The starting design is a nanobody (VHH), modelled against a lipocalin-like domain-containing protein from Chryseobacterium. All effects on binding described here, like the structures behind them, are computed predictions rather than laboratory measurements.

Target sequence: MKKIIIASAISILSLSTLSSCSSSDDTPIEQNKFEDSQYIKSQMIGHWEFWGHKSPGYWVYNGDVDKSTFDFDNDSNYQSKNAMGQIQKGTYIIIGATKTDNPVLYLSYKEGDKTKMRTIYLKELDGNKAVIYESGFDVRYDKK

Starting nanobody: EVQLVESGGGLVQAGGSLRLSCVASGILPLSPLGAWYRQPPGNERDWVATIYGTLKLYADSVKGRFTVSRDNAKNTLYLQMNSLEPEDTATYYCWDVLRRIWGQGTLVTVSS

Backbone model:
Amino acid sequence: MKKIIIASAISILSLSTLSSCSSSDDTPIEQNKFEDSQYIKSQMIGHWEFWGHKSPGYWVYNGDVDKSTFDFDNDSNYQSKNAMGQIQKGTYIIIGATKTDNPVLYLSYKEGDKTKMRTIYLKELDGNKAVIYESGFDVRYDKK
Amino acid sequence: EVQLVESGGGLVQAGGSLRLSCVASGILPLSPLGAWYRQPPGNERDWVATIYGTLKLYADSVKGRFTVSRDNAKNTLYLQMNSLEPEDTATYYCWDVLRRIWGQGTLVTVSS
């Protein structure tokens, strides 16, 4: 599973500088894709199912018991289902990585007449696998 | 030691205004994603406002009355509170979302 590298945009600018092209000002600058909130959104759209959580030193599968899900759509809406089967709906925005901070999924939902916020720190994202932290433990979701 | 310090709370009459400040102590600057919460006496901590760059979000109960802002040069997050109501009485906390750091809180009391 690929970890999201924060802080140093370990940009391999050597490719650009080695080319030393005639129009060096036009040389593309390599970007850390996880600083780009639209890239992250494109990867997060879809249906995600809980897989398990991290214990010290290893990962524990628990997907047979915990049927939690997330669904993210292109219109910035989400739906989550917790382990008890309770459904929550709302909207989300994506904060791209910074030099020191992981990307964040910042969720908003209504509970009665109050607006509640959820902050989900995206620690790893690789194809159809994501590692997130909200509270307690790092957990893994798989895109289905 | 790094902590967030709120100030500007106090006693104010209904209809009045207050401006809260939240300053990060130490070397680390406030992150780009900052928020204000409040905790009325005997109740849970409720979300009030969030700022991220030019994006500002508000709880329905404070829209049009409260304004969140920041001054990056002063490393300070602000909450301007106008047209205060007794229901706004609470301890107000700033929250640096990306750093996961709470301030110690500042009490706002709105008398009728």
């Amino acid at each position: 599973m690929k970890k999201i590298i924060i802080a140093s945009a370990i940009s391999i600018l050597s490719l650009s500088t080695l080319s030393s092209c005639s129009s060096s000002d036009d040389t593309p600058i390599e970007q850390n894709k996880f600083e780009d909130s639209q890239y992250i959104k494109s990867q997060m759209i879809g249906h995600w199912e809980f897989w398990g959580h991290k214990s010290p030193g290893y990962w524990v599968y628990n997907g047979d018991v915990d049927k939690s899900t997330f669904d993210f759509d292109n219109d910035s809406n989400y739906q989550s289902k917790n382990a008890m089967g309770q459904i929550q709906k709302g909207t989300y925005i994506i904060i791209g990585a910074t030099k020191t901070d992981n990307p964040v999924l910042y969720l908003s939902y209504k509970e009665g007449d109050k607006t509640k916020m959820r902050t989900i720190y995206l620690k790893e994202l690789d194809g159809n696998k994501a590692v997130i932290y909200e509270s307690g433990f790092d957990v893994r979701y798989d895109k289905k | 030691e790094v902590q967030l310090v709120e100030s500007g709370g106090g006693l104010v009459q209904a209809g009045g205004s207050l401006r809260l400040s939240c300053v990060a102590s130490g070397i680390l600057p406030l992150s780009p994603l900052g928020a204000w919460y409040r905790q009325p006496p005997g109740n849970e901590r409720d979300w009030v406002a969030t700022i991220y760059g030019t994006l500002k979000l508000y709880a329905d109960s404070v829209k049009g009355r409260f304004t969140v802002s920041r001054d990056n040069a002063k490393n300070t997050l602000y909450l301007q509170m106008n047209s205060l109501e007794p229901e706004d009485t609470a301890t107000y906390y700033c929250w640096d979302v990306l750093r996961r750091i709470w301030g110690q809180g500042t009490l706002v009391t709105v008398s009728s």

Numbering runs sequentially along each chain, not by an antibody scheme. The nanobody lies across the target's strands and a neighbouring loop. CDR1 and CDR2 meet target Ile95 and Tyr106, while CDR3 reaches from Asp101 and Val104 to Thr119, Tyr121 and Tyr133. In the framework, Trp47 rests on target Thr115 and Met117, and Glu44, Asp46 and Asp60 pair with target Lys116, Lys114 and Lys110, respectively. Each trial alters the best design so far, called the parent.

Binder Arg100, in CDR3, lies against target Tyr121 and Tyr133. What does R100W do? Predicted binding is reduced. The tryptophan packs and hydrogen-bonds with Tyr121 but leaves Tyr133, and new contacts elsewhere do not compensate. A rigid ring may span the two tyrosines less well than a long, flexible arginine.

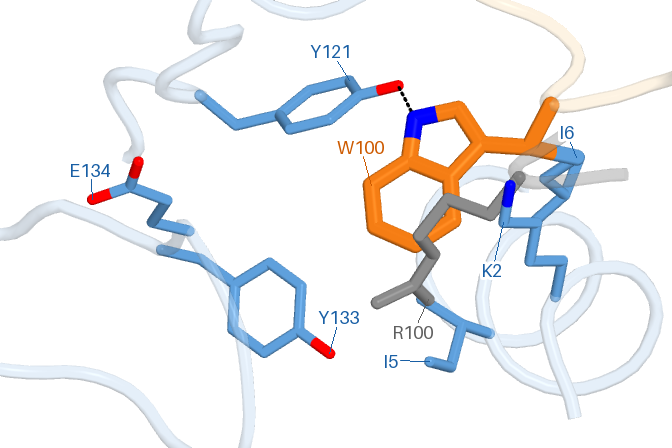
R100W near target Tyr121, Tyr133 and Glu134, with the old side chain gray, the new one orange and target residues blue. Here and below, any dashes link polar atoms that lie close in one sampled model; the text counts only contacts that most of the models share.

How does a smaller ring, R100F, fare between the same tyrosines? This variant is also less likely to bind, by the model. Phenylalanine only grazes Tyr121, suggesting that aromatic character cannot replace arginine's reach or charge. Arg100 stays.

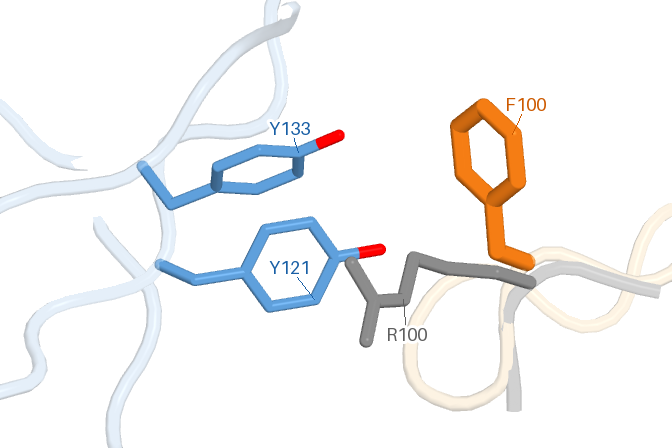
R100F beside target Tyr121 and Tyr133.

Binder Leu33 touches target Ile95, Leu98 touches Asp101 and Val104, Arg99 brushes Asp101, and Leu28 has no steady partner. What comes of L28K/L33F/L98R/R99K? Predicted binding is essentially unchanged, and the parent stays. Phe33 spreads over Ile95, Val104 and Tyr106, while Arg98 forms a salt bridge with Asp101 and hydrogen-bonds to the backbone of Gly96 and Asn102. Neither lysine holds a contact. Gains and costs may cancel, but this trial cannot separate them.

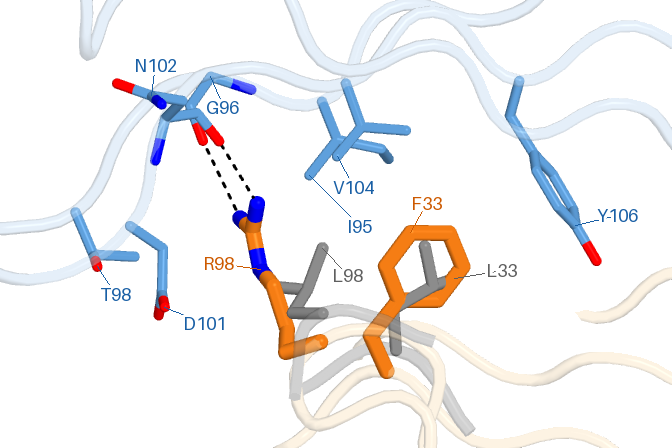
L98R and L33F among target Ile95, Gly96, Asp101, Asn102, Val104 and Tyr106.

Binder Gly34, in CDR1, has no lasting contact with the target. Does G34M matter? It is predicted to boost binding and is carried forward. Met34 makes no steady target contact either, but binder Val97 now packs on target Tyr106. The methionine may support the binding loops from within the nanobody.

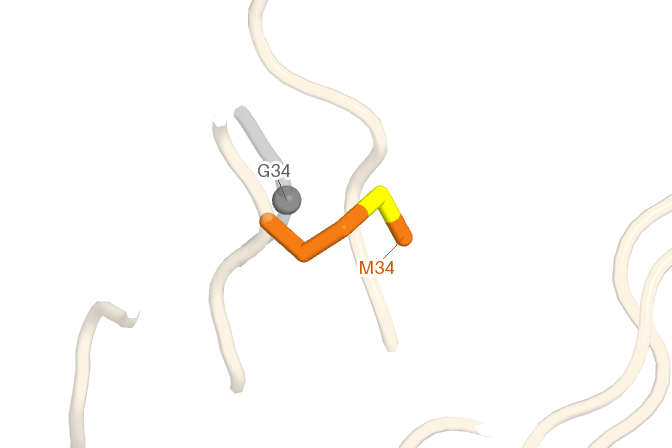
G34M, with no target residue close enough to be drawn.

Binder Val97, in CDR3, sits against target Tyr106 and Thr119, and its backbone hydrogen-bonds to Tyr121. What follows from V97Y? The result is a large predicted loss, and the model cannot place the nanobody reliably. A tyrosine ring is probably too bulky for this space.

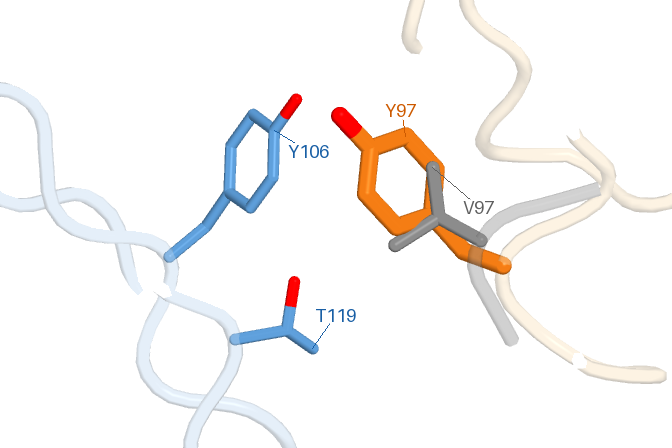
V97Y laid onto the parent's pose, beside target Tyr106 and Thr119.

Binder Gly53, in CDR2, has no steady partner on the target. What is the effect of G53K? Predicted binding is improved, so Lys53 joins Met34 in the parent. The lysine finds no lasting contact, and binder Arg100 comes away from target Tyr133, so the contacts do not explain the gain.

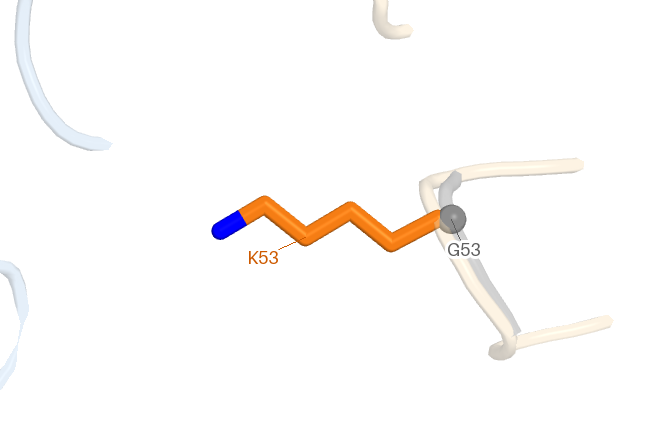
G53K, with no target residue within drawing range.

In this parent, binder Leu33 packs on target Ile95 and Tyr106. How does L33F do alone? It is expected to reduce affinity sharply. The ring adds Val104, but binder Val97 loses Tyr106, and binder Leu98 loses both Val104 and a backbone hydrogen bond to Tyr121. The larger side chain seems to crowd this version of CDR3.

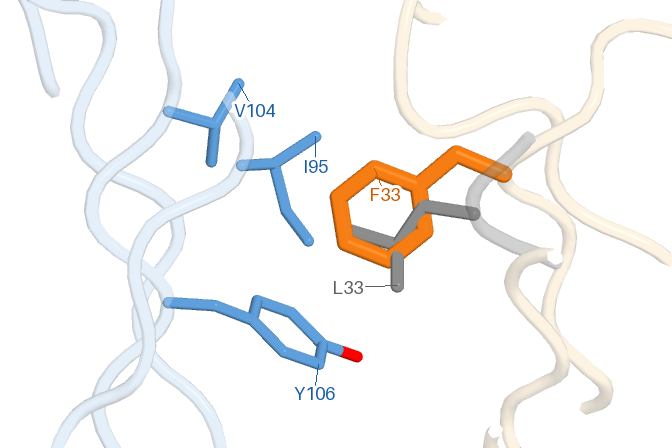
L33F against target Ile95, Val104 and Tyr106.

Binder Val97 still rests on target Tyr106 and Thr119. What does one extra carbon, V97I, bring? It brings a predicted loss. Ile97 keeps both partners and hydrogen-bonds to Tyr121 through its backbone, and binder Arg100 regains Tyr133. However, binder Leu33 leaves Tyr106, and the hydrogen bonds from Leu98 to target Tyr121 and from Arg100 to target Thr119 disappear. Even a little added bulk may shift the neighbours.

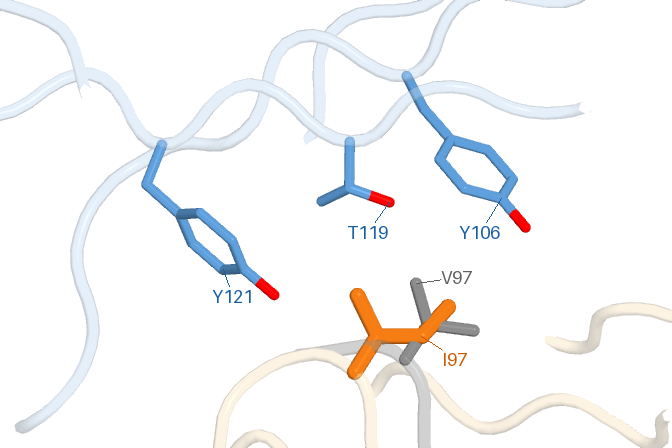
V97I with target Tyr106, Thr119 and Tyr121.

What happens when L33S puts a small polar group where leucine meets target Ile95 and Tyr106? The variant is far less likely to bind, by the model, and has no dependable pose. Serine probably leaves this hydrophobic patch poorly covered.

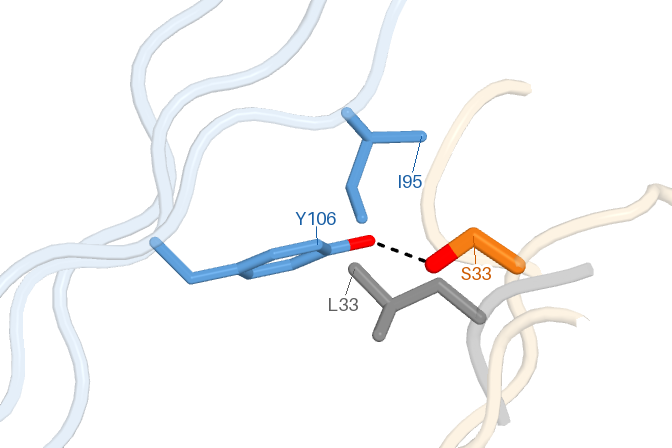
L33S near target Ile95 and Tyr106.

And if L33P replaces the leucine on that same patch? Predicted binding holds about level, so Leu33 is retained. Proline keeps Ile95 but not Tyr106, while binder Pro32 settles on target Thr98 and binder Tyr52 hydrogen-bonds to the backbone of target Gly96. These additions may offset the lost packing.

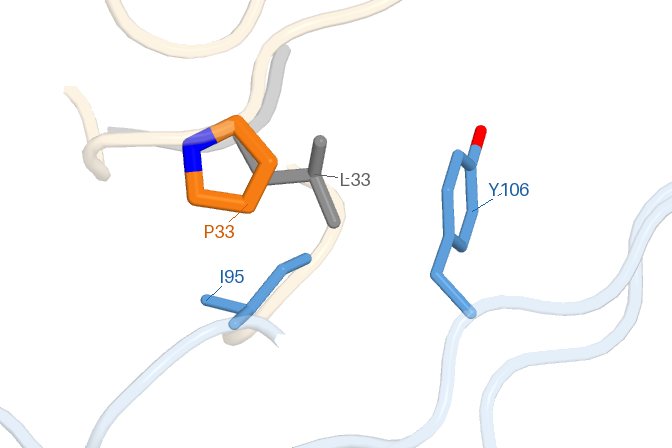
L33P near target Ile95 and Tyr106.

Binder Pro32 skims target Thr98, Leu33 and Tyr52 share Ile95, and Arg100 hydrogen-bonds to Tyr121 and the backbone of Thr119 and Glu134. How does P32T/L33V/Y52M/R100L fare? Predicted binding is greatly reduced. Thr32 has no steady contact, Val33 reaches only Ile95, and Met52 covers Ile93, Ile95 and Tyr106. Leu100 packs on Thr119, Tyr121 and Tyr133 without arginine's hydrogen bonds, and binder Leu98 loses its bond to Tyr121. Trading polar contacts for packing may be costly, though no single substitution can be blamed.

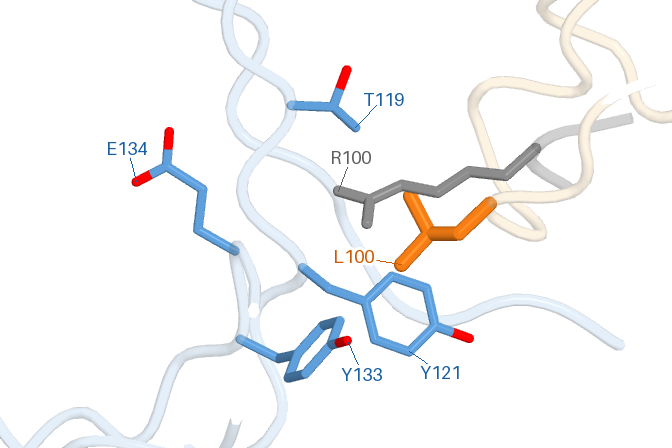
R100L among target Thr119, Tyr121, Tyr133 and Glu134.

Binder Thr50, in CDR2, both packs and hydrogen-bonds with target Tyr106. What does T50W do? It is predicted to diminish binding severely, leaving no trustworthy pose. Tryptophan removes the hydroxyl and probably overfills the site.

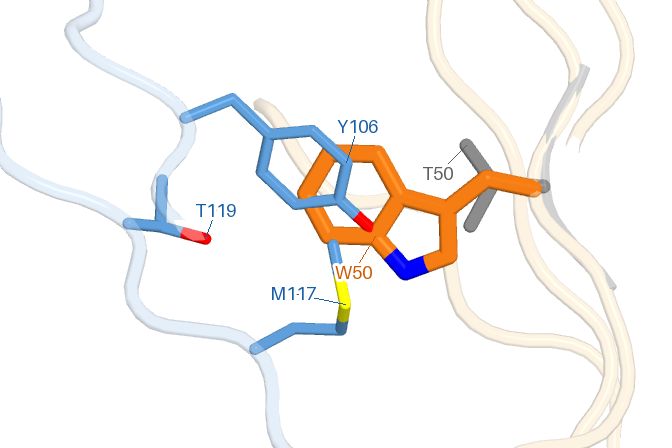
T50W laid onto the parent's pose, near target Tyr106, Met117 and Thr119.

Binder Pro32 skims target Thr98, Leu33 and Val97 share Tyr106, and Leu98 lies on Asp101 and Val104. What comes of P32D/L33F/V97I/L98R? The set is expected to enhance affinity and becomes the parent. Asp32 only brushes Thr98, Phe33 covers Ile95, Val104 and Tyr106, and Ile97 packs on Tyr106 with a backbone bond to Tyr121. Arg98 lies against Asp101 and hydrogen-bonds to the backbone of Gly96 and Asn102, while binder Arg100 gives up its hydrogen bonds and regains Tyr133. Since L33F and V97I each lost alone, the substitutions appear interdependent. Arg98 may make room for Phe33 by vacating Val104, but no trial isolates it.

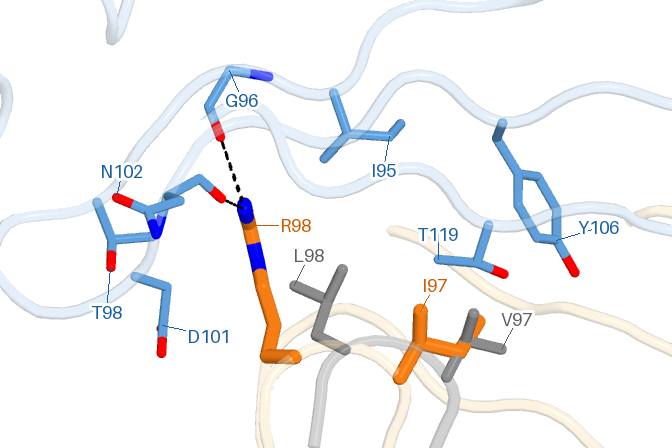
L98R and V97I with target Gly96, Asp101, Asn102, Tyr106 and Thr119.

Binder Ile97 now packs on target Tyr106 and bonds to Tyr121 through its backbone. What does I97M change? Predicted binding is reduced, and Ile97 stays. Methionine keeps both interactions and adds Thr119, so the contacts offer no clear reason. A compact, branched side chain may hold the loop more firmly.

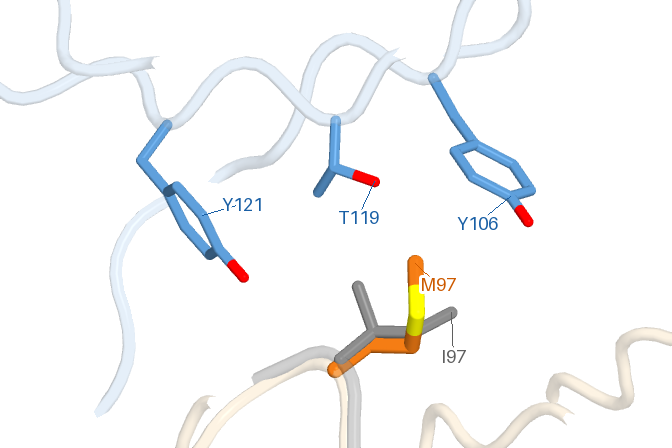
I97M beside target Tyr106, Thr119 and Tyr121.

Binder Asp32 brushes target Thr98, Thr50 bonds to Tyr106, Leu57 grazes that tyrosine, and Arg98 engages Gly96, Asp101 and Asn102. What follows from D32E/T50A/L57T/R98K? A large predicted loss follows, with no reliable pose. Alanine lacks threonine's hydroxyl and lysine offers fewer hydrogen-bond donors than arginine, but the individual effects are unresolved.

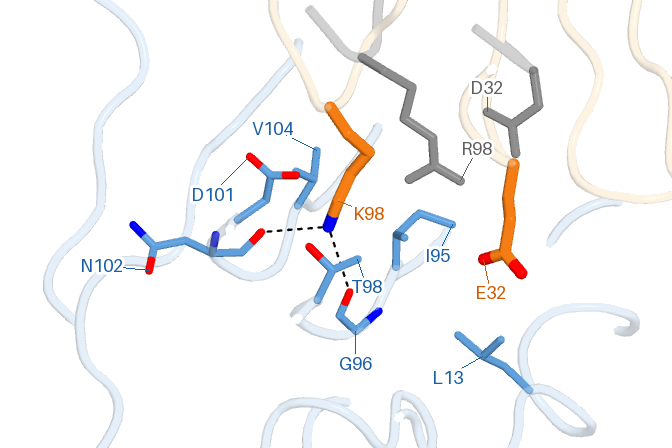
R98K and D32E near target Gly96, Thr98, Asp101 and Asn102.

The best design overall combines G34M, G53K and P32D/L33F/V97I/L98R. It has a confidently modelled interface and is far more likely to bind than the start, by the model.

Final nanobody: EVQLVESGGGLVQAGGSLRLSCVASGILPLSDFMAWYRQPPGNERDWVATIYKTLKLYADSVKGRFTVSRDNAKNTLYLQMNSLEPEDTATYYCWDIRRRIWGQGTLVTVSS

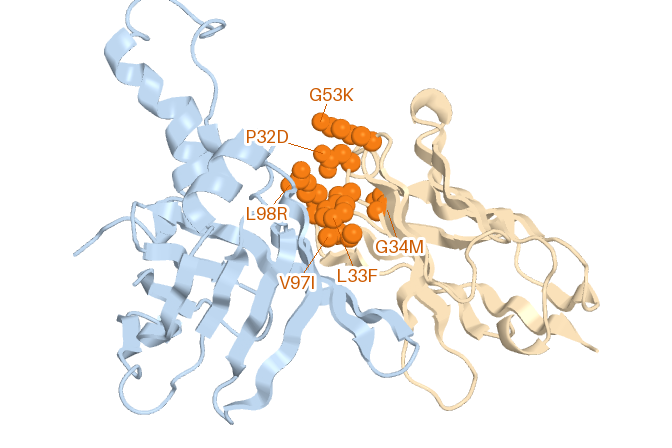
The final complex, with the target pale blue, the binder pale orange and side chains that differ from the start as orange spheres.

The predictions favor a binder that covers target Ile95, Val104 and Tyr106 with closely fitted nonpolar side chains. That means leucine or proline at binder position 33, or phenylalanine when accompanied by Asp32, Ile97 and Arg98. They favor small, hydrogen-bonding Thr50 against Tyr106 and a branched residue at 97, valine or, in that combination, isoleucine. In the best design, Arg98 meets the target loop around Asp101 and Arg100 lies on Tyr121 and Tyr133, with Met34 and Lys53 apparently helping indirectly. Binder Trp47, Asp46 and Asp60 keep their framework contacts, though their importance is untested. The predictions argue against large rings at 50, 97 or 100, serine at 33, and assuming that extra contacts alone make a better design.